Nanobody variants against a CoA-binding domain-containing protein

The target is a CoA-binding domain-containing protein from Bacteroidota.

Target sequence: MKKKTLVLGASLKPNRYSNIAINRLVSNNQPTVAIGLREGTVNGVTIEKEQVDFKDIDTVTLYLGAKHQPEYYEYIVSLNPKRVIFNPGTENPEFYKILKANNIEVDLACTLVMLATNQY

Starting nanobody, numbered sequentially along the chain: QLQLQESGPGLVKPSETLSLTCTVSGGSISNSDYVWGWIRQPPGKGLEWIGHIYSDGRAFYNPSLENRVTISVDTSKNQFSLKLSSVTAADTAVYYCARVGLLRGDGDYDFVRGQGTLVTVSS

Folding the sequences together gives this model.
Amino acid sequence: MKKKTLVLGASLKPNRYSNIAINRLVSNNQPTVAIGLREGTVNGVTIEKEQVDFKDIDTVTLYLGAKHQPEYYEYIVSLNPKRVIFNPGTENPEFYKILKANNIEVDLACTLVMLATNQY
Amino acid sequence: QLQLQESGPGLVKPSETLSLTCTVSGGSISNSDYVWGWIRQPPGKGLEWIGHIYSDGRAFYNPSLENRVTISVDTSKNQFSLKLSSVTAADTAVYYCARVGLLRGDGDYDFVRGQGTLVTVSS
Repeated sequence: MKKKTLVLGASLKPNRYSNIAINRLVSNNQPTVAIGLREGTVNGVTIEKEQVDFKDIDTVTLYLGAKHQPEYYEYIVSLNPKRVIFNPGTENPEFYKILKANNIEVDLACTLVMLATNQY
Repeated sequence: QLQLQESGPGLVKPSETLSLTCTVSGGSISNSDYVWGWIRQPPGKGLEWIGHIYSDGRAFYNPSLENRVTISVDTSKNQFSLKLSSVTAADTAVYYCARVGLLRGDGDYDFVRGQGTLVTVSS
């Protein structure tokens, strides 16, 4: 089943987790969009700098630390994803409360491990 | 060379507490560039993230398990541990400890997993 995914906190650097995640999402045939600080392209996916109103987002995977997440609370809720994945280092209990109040699943996991194990 | 080794009972009775220890050799658990995690693989299924802990003792758990799980670190022994209470047959799995590099873009991809240990929950 395809799960259109927003990678939030995307990097152009090939050895960063968010860069690897984009490549693995694409290799897993998941529709992928990305937002990061620097515009560019990773494996055919454009990294946007702005809060683009992407449609039909199933999953948001976070590669942003908790202190950088508040500016995205309303944006992520507006996308109405089924789930938000908090990768290790991005944990934010304040945001869990907001997401749960909007019927969005909170998943504390590692996206790369989930993709490698068919748990995505 | 970094190695992680799981240890603990392979058989646990229902309603009791599953208790595992991960011993880290060839590296320091106090290294703040990493988190230390527990994952499991039930028979015929994929890996499930249980939770992780920082060297300073801050622990974070999968919400589906958080009421039953405790992860602890003992930096003096270079070890971290898992306790999962009130177990049922659904908790039968191969349990792995892992070292995971911080995912906020601060470093290279780094995921190292132990050999794994089967824990069976059975009367």

All structures and effects on binding here are computed predictions, not measurements.

The first mutant combines L103A and Y109F in CDR3, and predicted affinity improves greatly. Ala103 keeps the leucine's contacts with target Tyr17 and Tyr63 and adds packing and a backbone-to-backbone hydrogen bond with target Pro88. Where Tyr109 lay against target Leu112, Phe109 also reaches Tyr17 and Ile20, and its backbone bonds to that of Asn15. A smaller residue may let the loop settle closer, and a ring without a hydroxyl may suit the greasy patch, but neither swap can be credited alone. This mutant becomes the template.

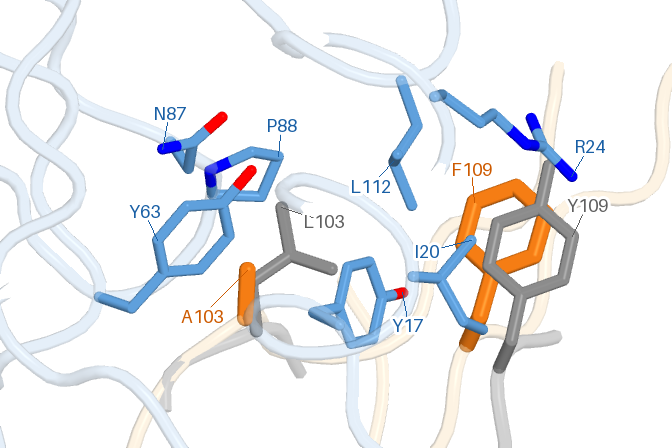
L103A and Y109F, with old side chains in gray, new ones in orange, and target residues including Tyr17, Ile20, Tyr63, Pro88 and Leu112 in blue. Only one of the repeated predictions is pictured each time, with dashes for its possible hydrogen bonds; only those that persist from model to model count as bonds in the text.

Against the target, H52F in CDR2 makes for a far worse predicted binder. His52 hydrogen-bonds to target Glu91 and rests against both it and Leu108. Phenylalanine touches target Pro88 and Leu108 but has no polar group to offer the carboxylate. Nearby, binder Tyr54 loses its packing on target Glu91 and its bond to the Gly89 backbone, so the damage seems to spread through a small polar network. His52 stays.

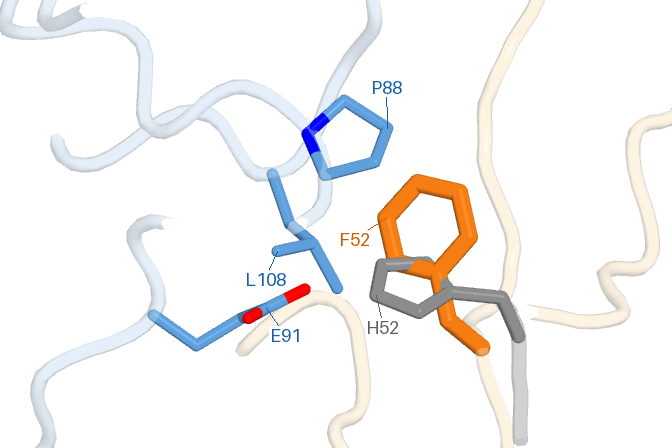
H52F beside target Pro88, Glu91 and Leu108.

With F109V in place in CDR3, the nanobody is predicted to bind worse than the template. Valine still touches target Leu112 but gives up Tyr17, Ile20 and the backbone bond to Asn15. Being hydrophobic is apparently not enough here, since a short, branched side chain cannot span the patch as the ring does. The template keeps Phe109.

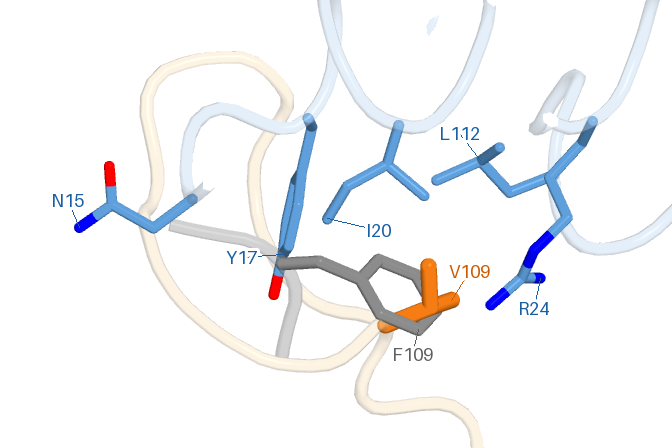
F109V with target Asn15, Tyr17, Ile20, Arg24 and Leu112.

With G101L applied to CDR3, modelled binding is roughly maintained. The hydrogen bond from this position to target Tyr17 uses the binder's backbone, so leucine makes it just as glycine does, and the new side chain adds no packing of its own. Binder Ala103 loses its Tyr63 contact and Pro88 hydrogen bond, while the framework gains contacts with target Tyr96 and Leu108. These shifts may cancel, and the swap is not kept.

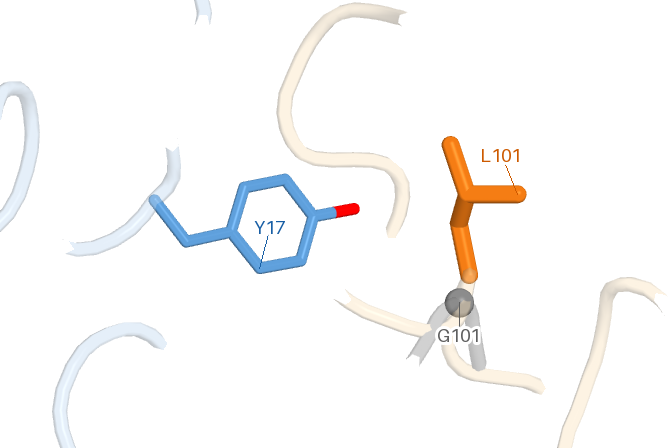
G101L next to target Tyr17.

For the CDR3 mutant carrying G107Q and F109W, predicted binding deteriorates. Gln107, like the glycine, only grazes the target. Trp109 retains the phenylalanine's contacts and adds target Cys110, yet binder Tyr54 loses its bond to the target's Gly89 backbone. The larger ring might nudge the binder out of position, or the loop might miss its glycine, but the pair does not separate these possibilities. Both swaps are dropped.

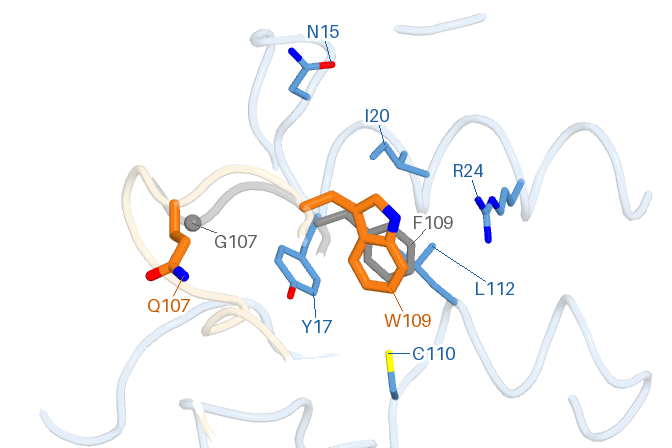
G107Q and F109W with target residues including Asn15, Tyr17, Ile20, Cys110 and Leu112.

Pairing Y54A with F60I in CDR2 sharply weakens predicted affinity. In the template, Tyr54 hydrogen-bonds to target Glu91 and the Gly89 backbone, while Phe60 covers target Glu91, Pro93 and Leu108. The mutant cannot be placed reliably on the target, so its contacts are unknown. Alanine lacks the tyrosine's reach and hydroxyl, and isoleucine lacks a flat face, so either could contribute. The template is unchanged.

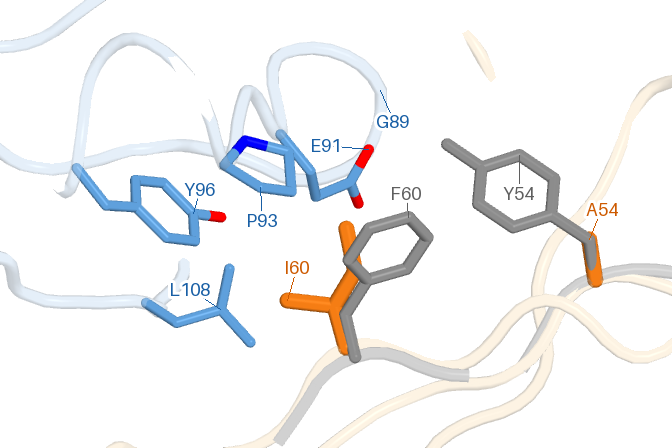
Y54A and F60I laid onto the template's pose, with target Gly89, Glu91, Pro93, Tyr96 and Leu108.

G107D in CDR3 makes for a worse binder in the prediction. Gly107 skims target Asn15, Arg16 and Tyr17, whereas aspartate brushes Ile20. Binder Asp108 gains a salt bridge to target Arg24, but Ala103 loses its contact with target Tyr63 and its backbone bond to Pro88. The loop seems to rearrange, although G101L loses the same Ala103 contacts without penalty, so they do not fully explain the result. Gly107 remains.

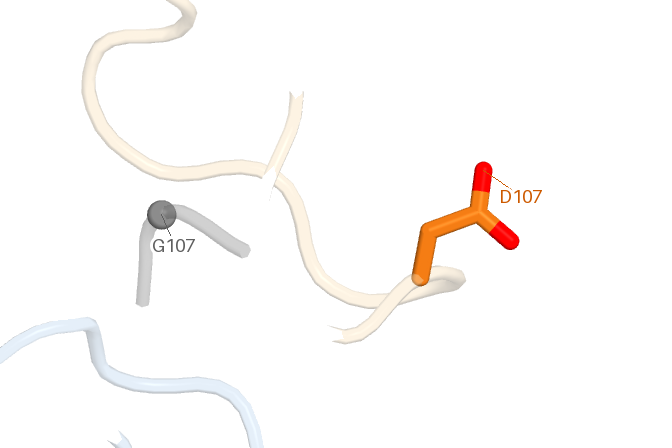
G107D, with the template laid onto the new pose and no target residue near enough to draw.

With H52L in place in CDR2, the nanobody is expected to bind less well. Leucine fits against target Pro88, Glu91 and Leu108 but cannot reproduce the histidine's hydrogen bond to Glu91. Both nonpolar replacements lose that bond and both fall behind, which suggests it matters. Leucine may cost less than phenylalanine because binder Tyr54 keeps its contacts. The template retains histidine.

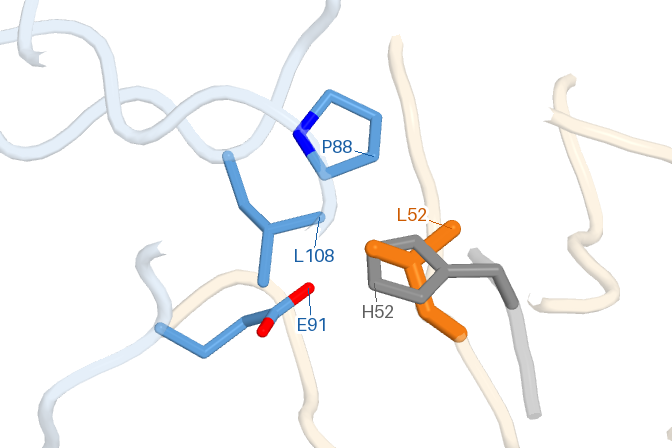
H52L against target Pro88, Glu91 and Leu108.

With F60V applied to CDR2, computed binding is reduced. The ring spans target Glu91, Pro93 and Leu108, while valine reaches only Glu91. Binder His52 and Tyr54 also lose some packing, and framework Leu47 comes away from target Thr117. The phenylalanine plausibly helps seat its neighbours as well as covering target surface itself, and it stays.

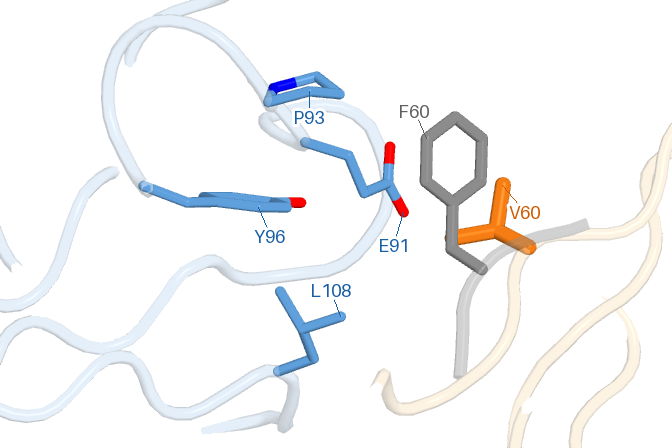
F60V with target Glu91, Pro93, Tyr96 and Leu108.

For the Y54W mutant, predicted binding deteriorates severely. No trustworthy arrangement of the complex emerges, leaving only the old CDR2 contacts to reason from. A tyrosine hydroxyl can both donate and accept hydrogen bonds, which suits the polar site at target Gly89 and Glu91. Tryptophan is bulkier and carries its donor elsewhere, so it probably cannot match that geometry. Tyr54 is kept.

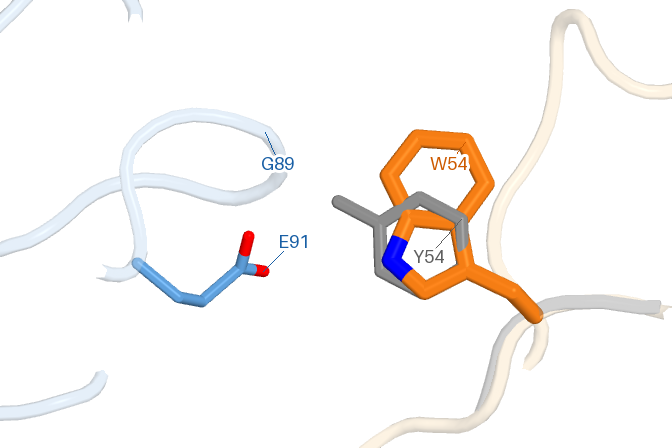
Y54W laid onto the template's pose, beside target Gly89 and Glu91.

Combining G101M and R104S in CDR3 leaves predicted affinity about as it is. Met101 trades the backbone hydrogen bond to target Tyr17 for packing against that residue. Arg104 leans on target Gly65, whereas serine makes only glancing contact with Arg16. Either these interactions matter little or the changes offset each other. Neither swap is carried forward.

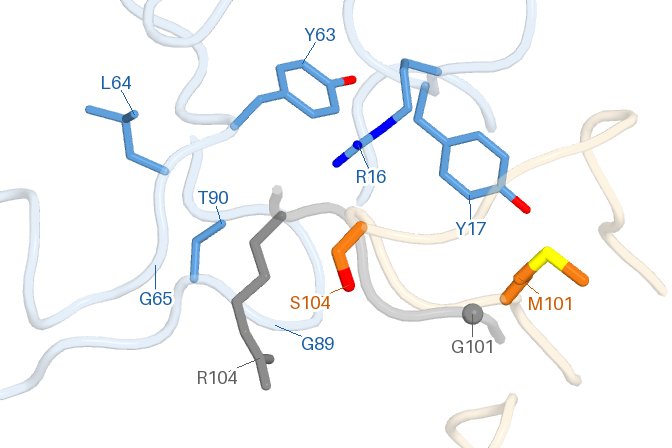
G101M and R104S with target residues including Arg16, Tyr17, Tyr63 and Gly65.

Against the target, A103Y with F109M in CDR3 makes for a worse predicted binder. Tyr103 keeps target Tyr63 and the Pro88 backbone bond and adds Thr90, but no longer nestles against Tyr17 or Pro88. Met109 lies on target Leu112 and Val113, giving up Tyr17, Ile20 and the bond to Asn15. Both positions thus let go of Tyr17, a plausible cause, though the blame cannot be divided. The template stands.

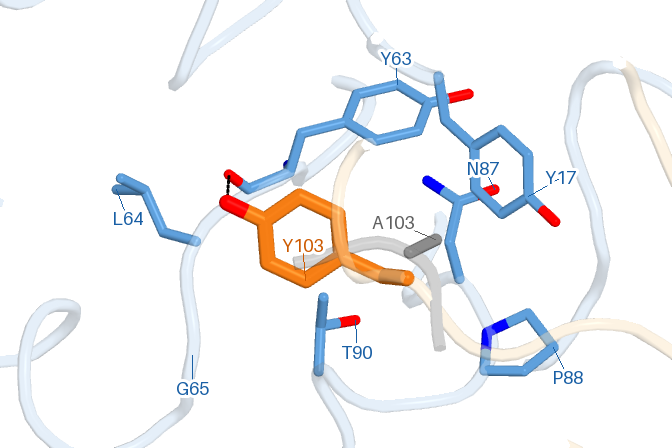
A103Y with target residues including Tyr17, Tyr63, Pro88 and Thr90.

With V100Y and L102V in place in CDR3, the nanobody is modelled to bind worse. Tyr100 keeps the valine's contact with target Pro88 and extends to Cys110 and Val113, while position 102 stays marginal with either residue. Framework Trp49 loses target Cys110 and picks up Met114, so the tyrosine may be intruding on surface the binder already uses. Neither swap is tested alone, and neither is kept.

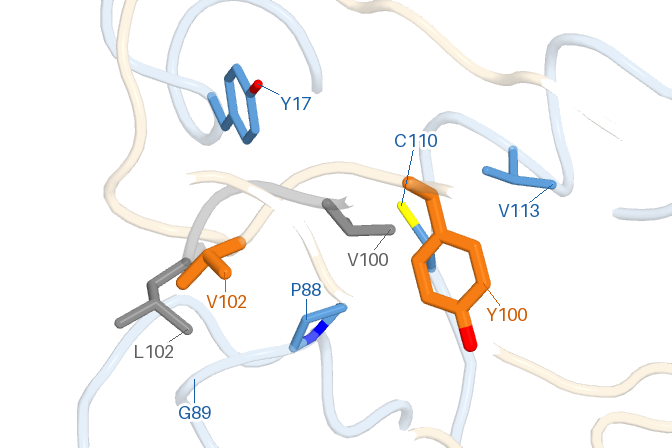
V100Y and L102V with target Tyr17, Pro88, Gly89, Cys110 and Val113.

With V100W and G101F applied to CDR3, predicted binding is greatly reduced. In the template, Val100 sits on target Pro88 and the Gly101 backbone bonds to target Tyr17. The mutant's placement is too uncertain to read contacts from. Adjacent large rings may overfill the space or distort the loop. Position 101 tolerates leucine, which casts some suspicion on Trp100 without clearing Phe101. The pair is set aside.

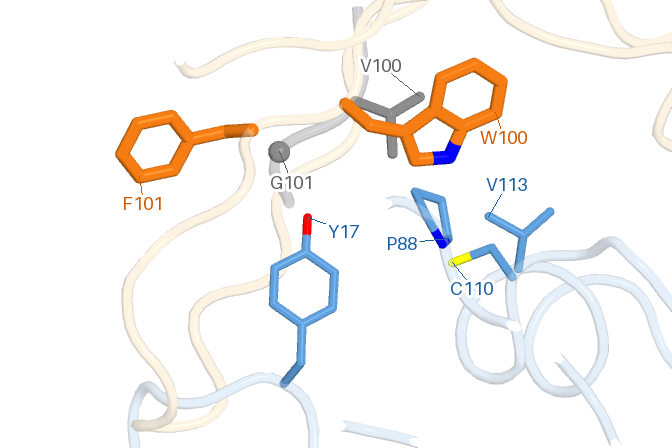
V100W and G101F laid onto the template's pose, with target Tyr17, Pro88, Cys110 and Val113.

For the G107H mutant, computed binding persists essentially unchanged. Histidine at this CDR3 position only skirts target Arg16 and Tyr17, much as glycine does, and contacts elsewhere hold. Glycine is evidently not required, so the aspartate's penalty may reflect its charge or backbone preferences more than its size. The template keeps Gly107.

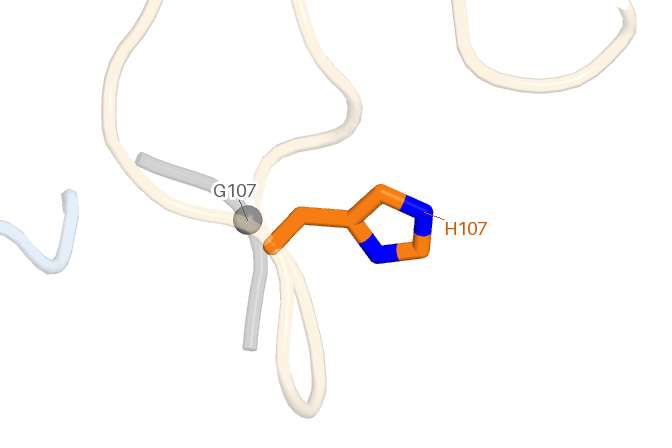
G107H, with no target residue close enough to be shown.

The CDR3 swap D110Q improves predicted affinity. Asp110 hydrogen-bonds through its backbone to target Tyr17, which Gln110 hardly contacts, so the gains appear elsewhere in the loop. Binder Val100 reaches target Cys110, Gly105 forms a backbone-to-backbone bond with target Tyr17, and Asp106 meets target Asn15. Removing a negative charge near binder Asp106 and Asp108 may let the loop adopt a better-fitting shape. This mutant becomes the template.

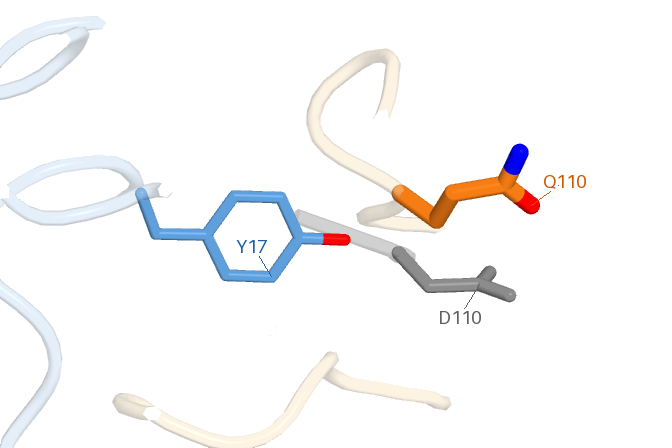
D110Q near target Tyr17.

The best design overall carries L103A, Y109F and D110Q. It is predicted to bind far better than the start, with a confidently modelled interface.

Final sequence: QLQLQESGPGLVKPSETLSLTCTVSGGSISNSDYVWGWIRQPPGKGLEWIGHIYSDGRAFYNPSLENRVTISVDTSKNQFSLKLSSVTAADTAVYYCARVGLARGDGDFQFVRGQGTLVTVSS

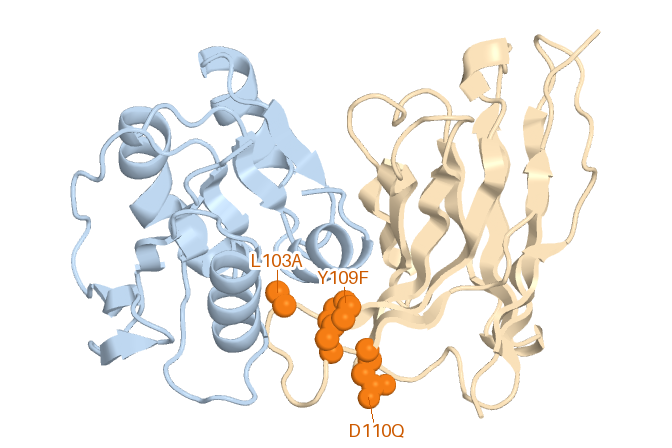
The whole final complex, with the target in pale blue, the binder in pale orange, and the L103A, Y109F and D110Q side chains as orange spheres.

What the predictions favor against this target begins with a precise fit of CDR2 around target Glu91. That means histidine at binder position 52 to hydrogen-bond to the carboxylate, tyrosine at 54 to bond to both it and the Gly89 backbone, and phenylalanine at 60 to pack alongside. Framework Trp49 covers target Pro88, Leu108, Ala109, Cys110 and Val113, with further contacts from binder Val35, Leu47, Pro63 and Phe111, though none of these is varied.

In CDR3, the favored combination is a small alanine at 103, whose backbone pairs with target Pro88, phenylalanine at 109, and neutral glutamine over aspartate at 110. In the final model Phe109 lies on target Cys110, Leu112 and Val113, while the loop's backbone bonds to Asn15 and Tyr17. The ring's partners therefore vary between models, with Leu112 the constant.

The predictions argue against nonpolar replacements at 52, tryptophan at 54, valine at 60 or 109, and aspartate at 107. Large aromatics at 100 also look risky, although they appear only in paired swaps. Leucine at 101 and histidine at 107 are tolerated but bring no predicted gain.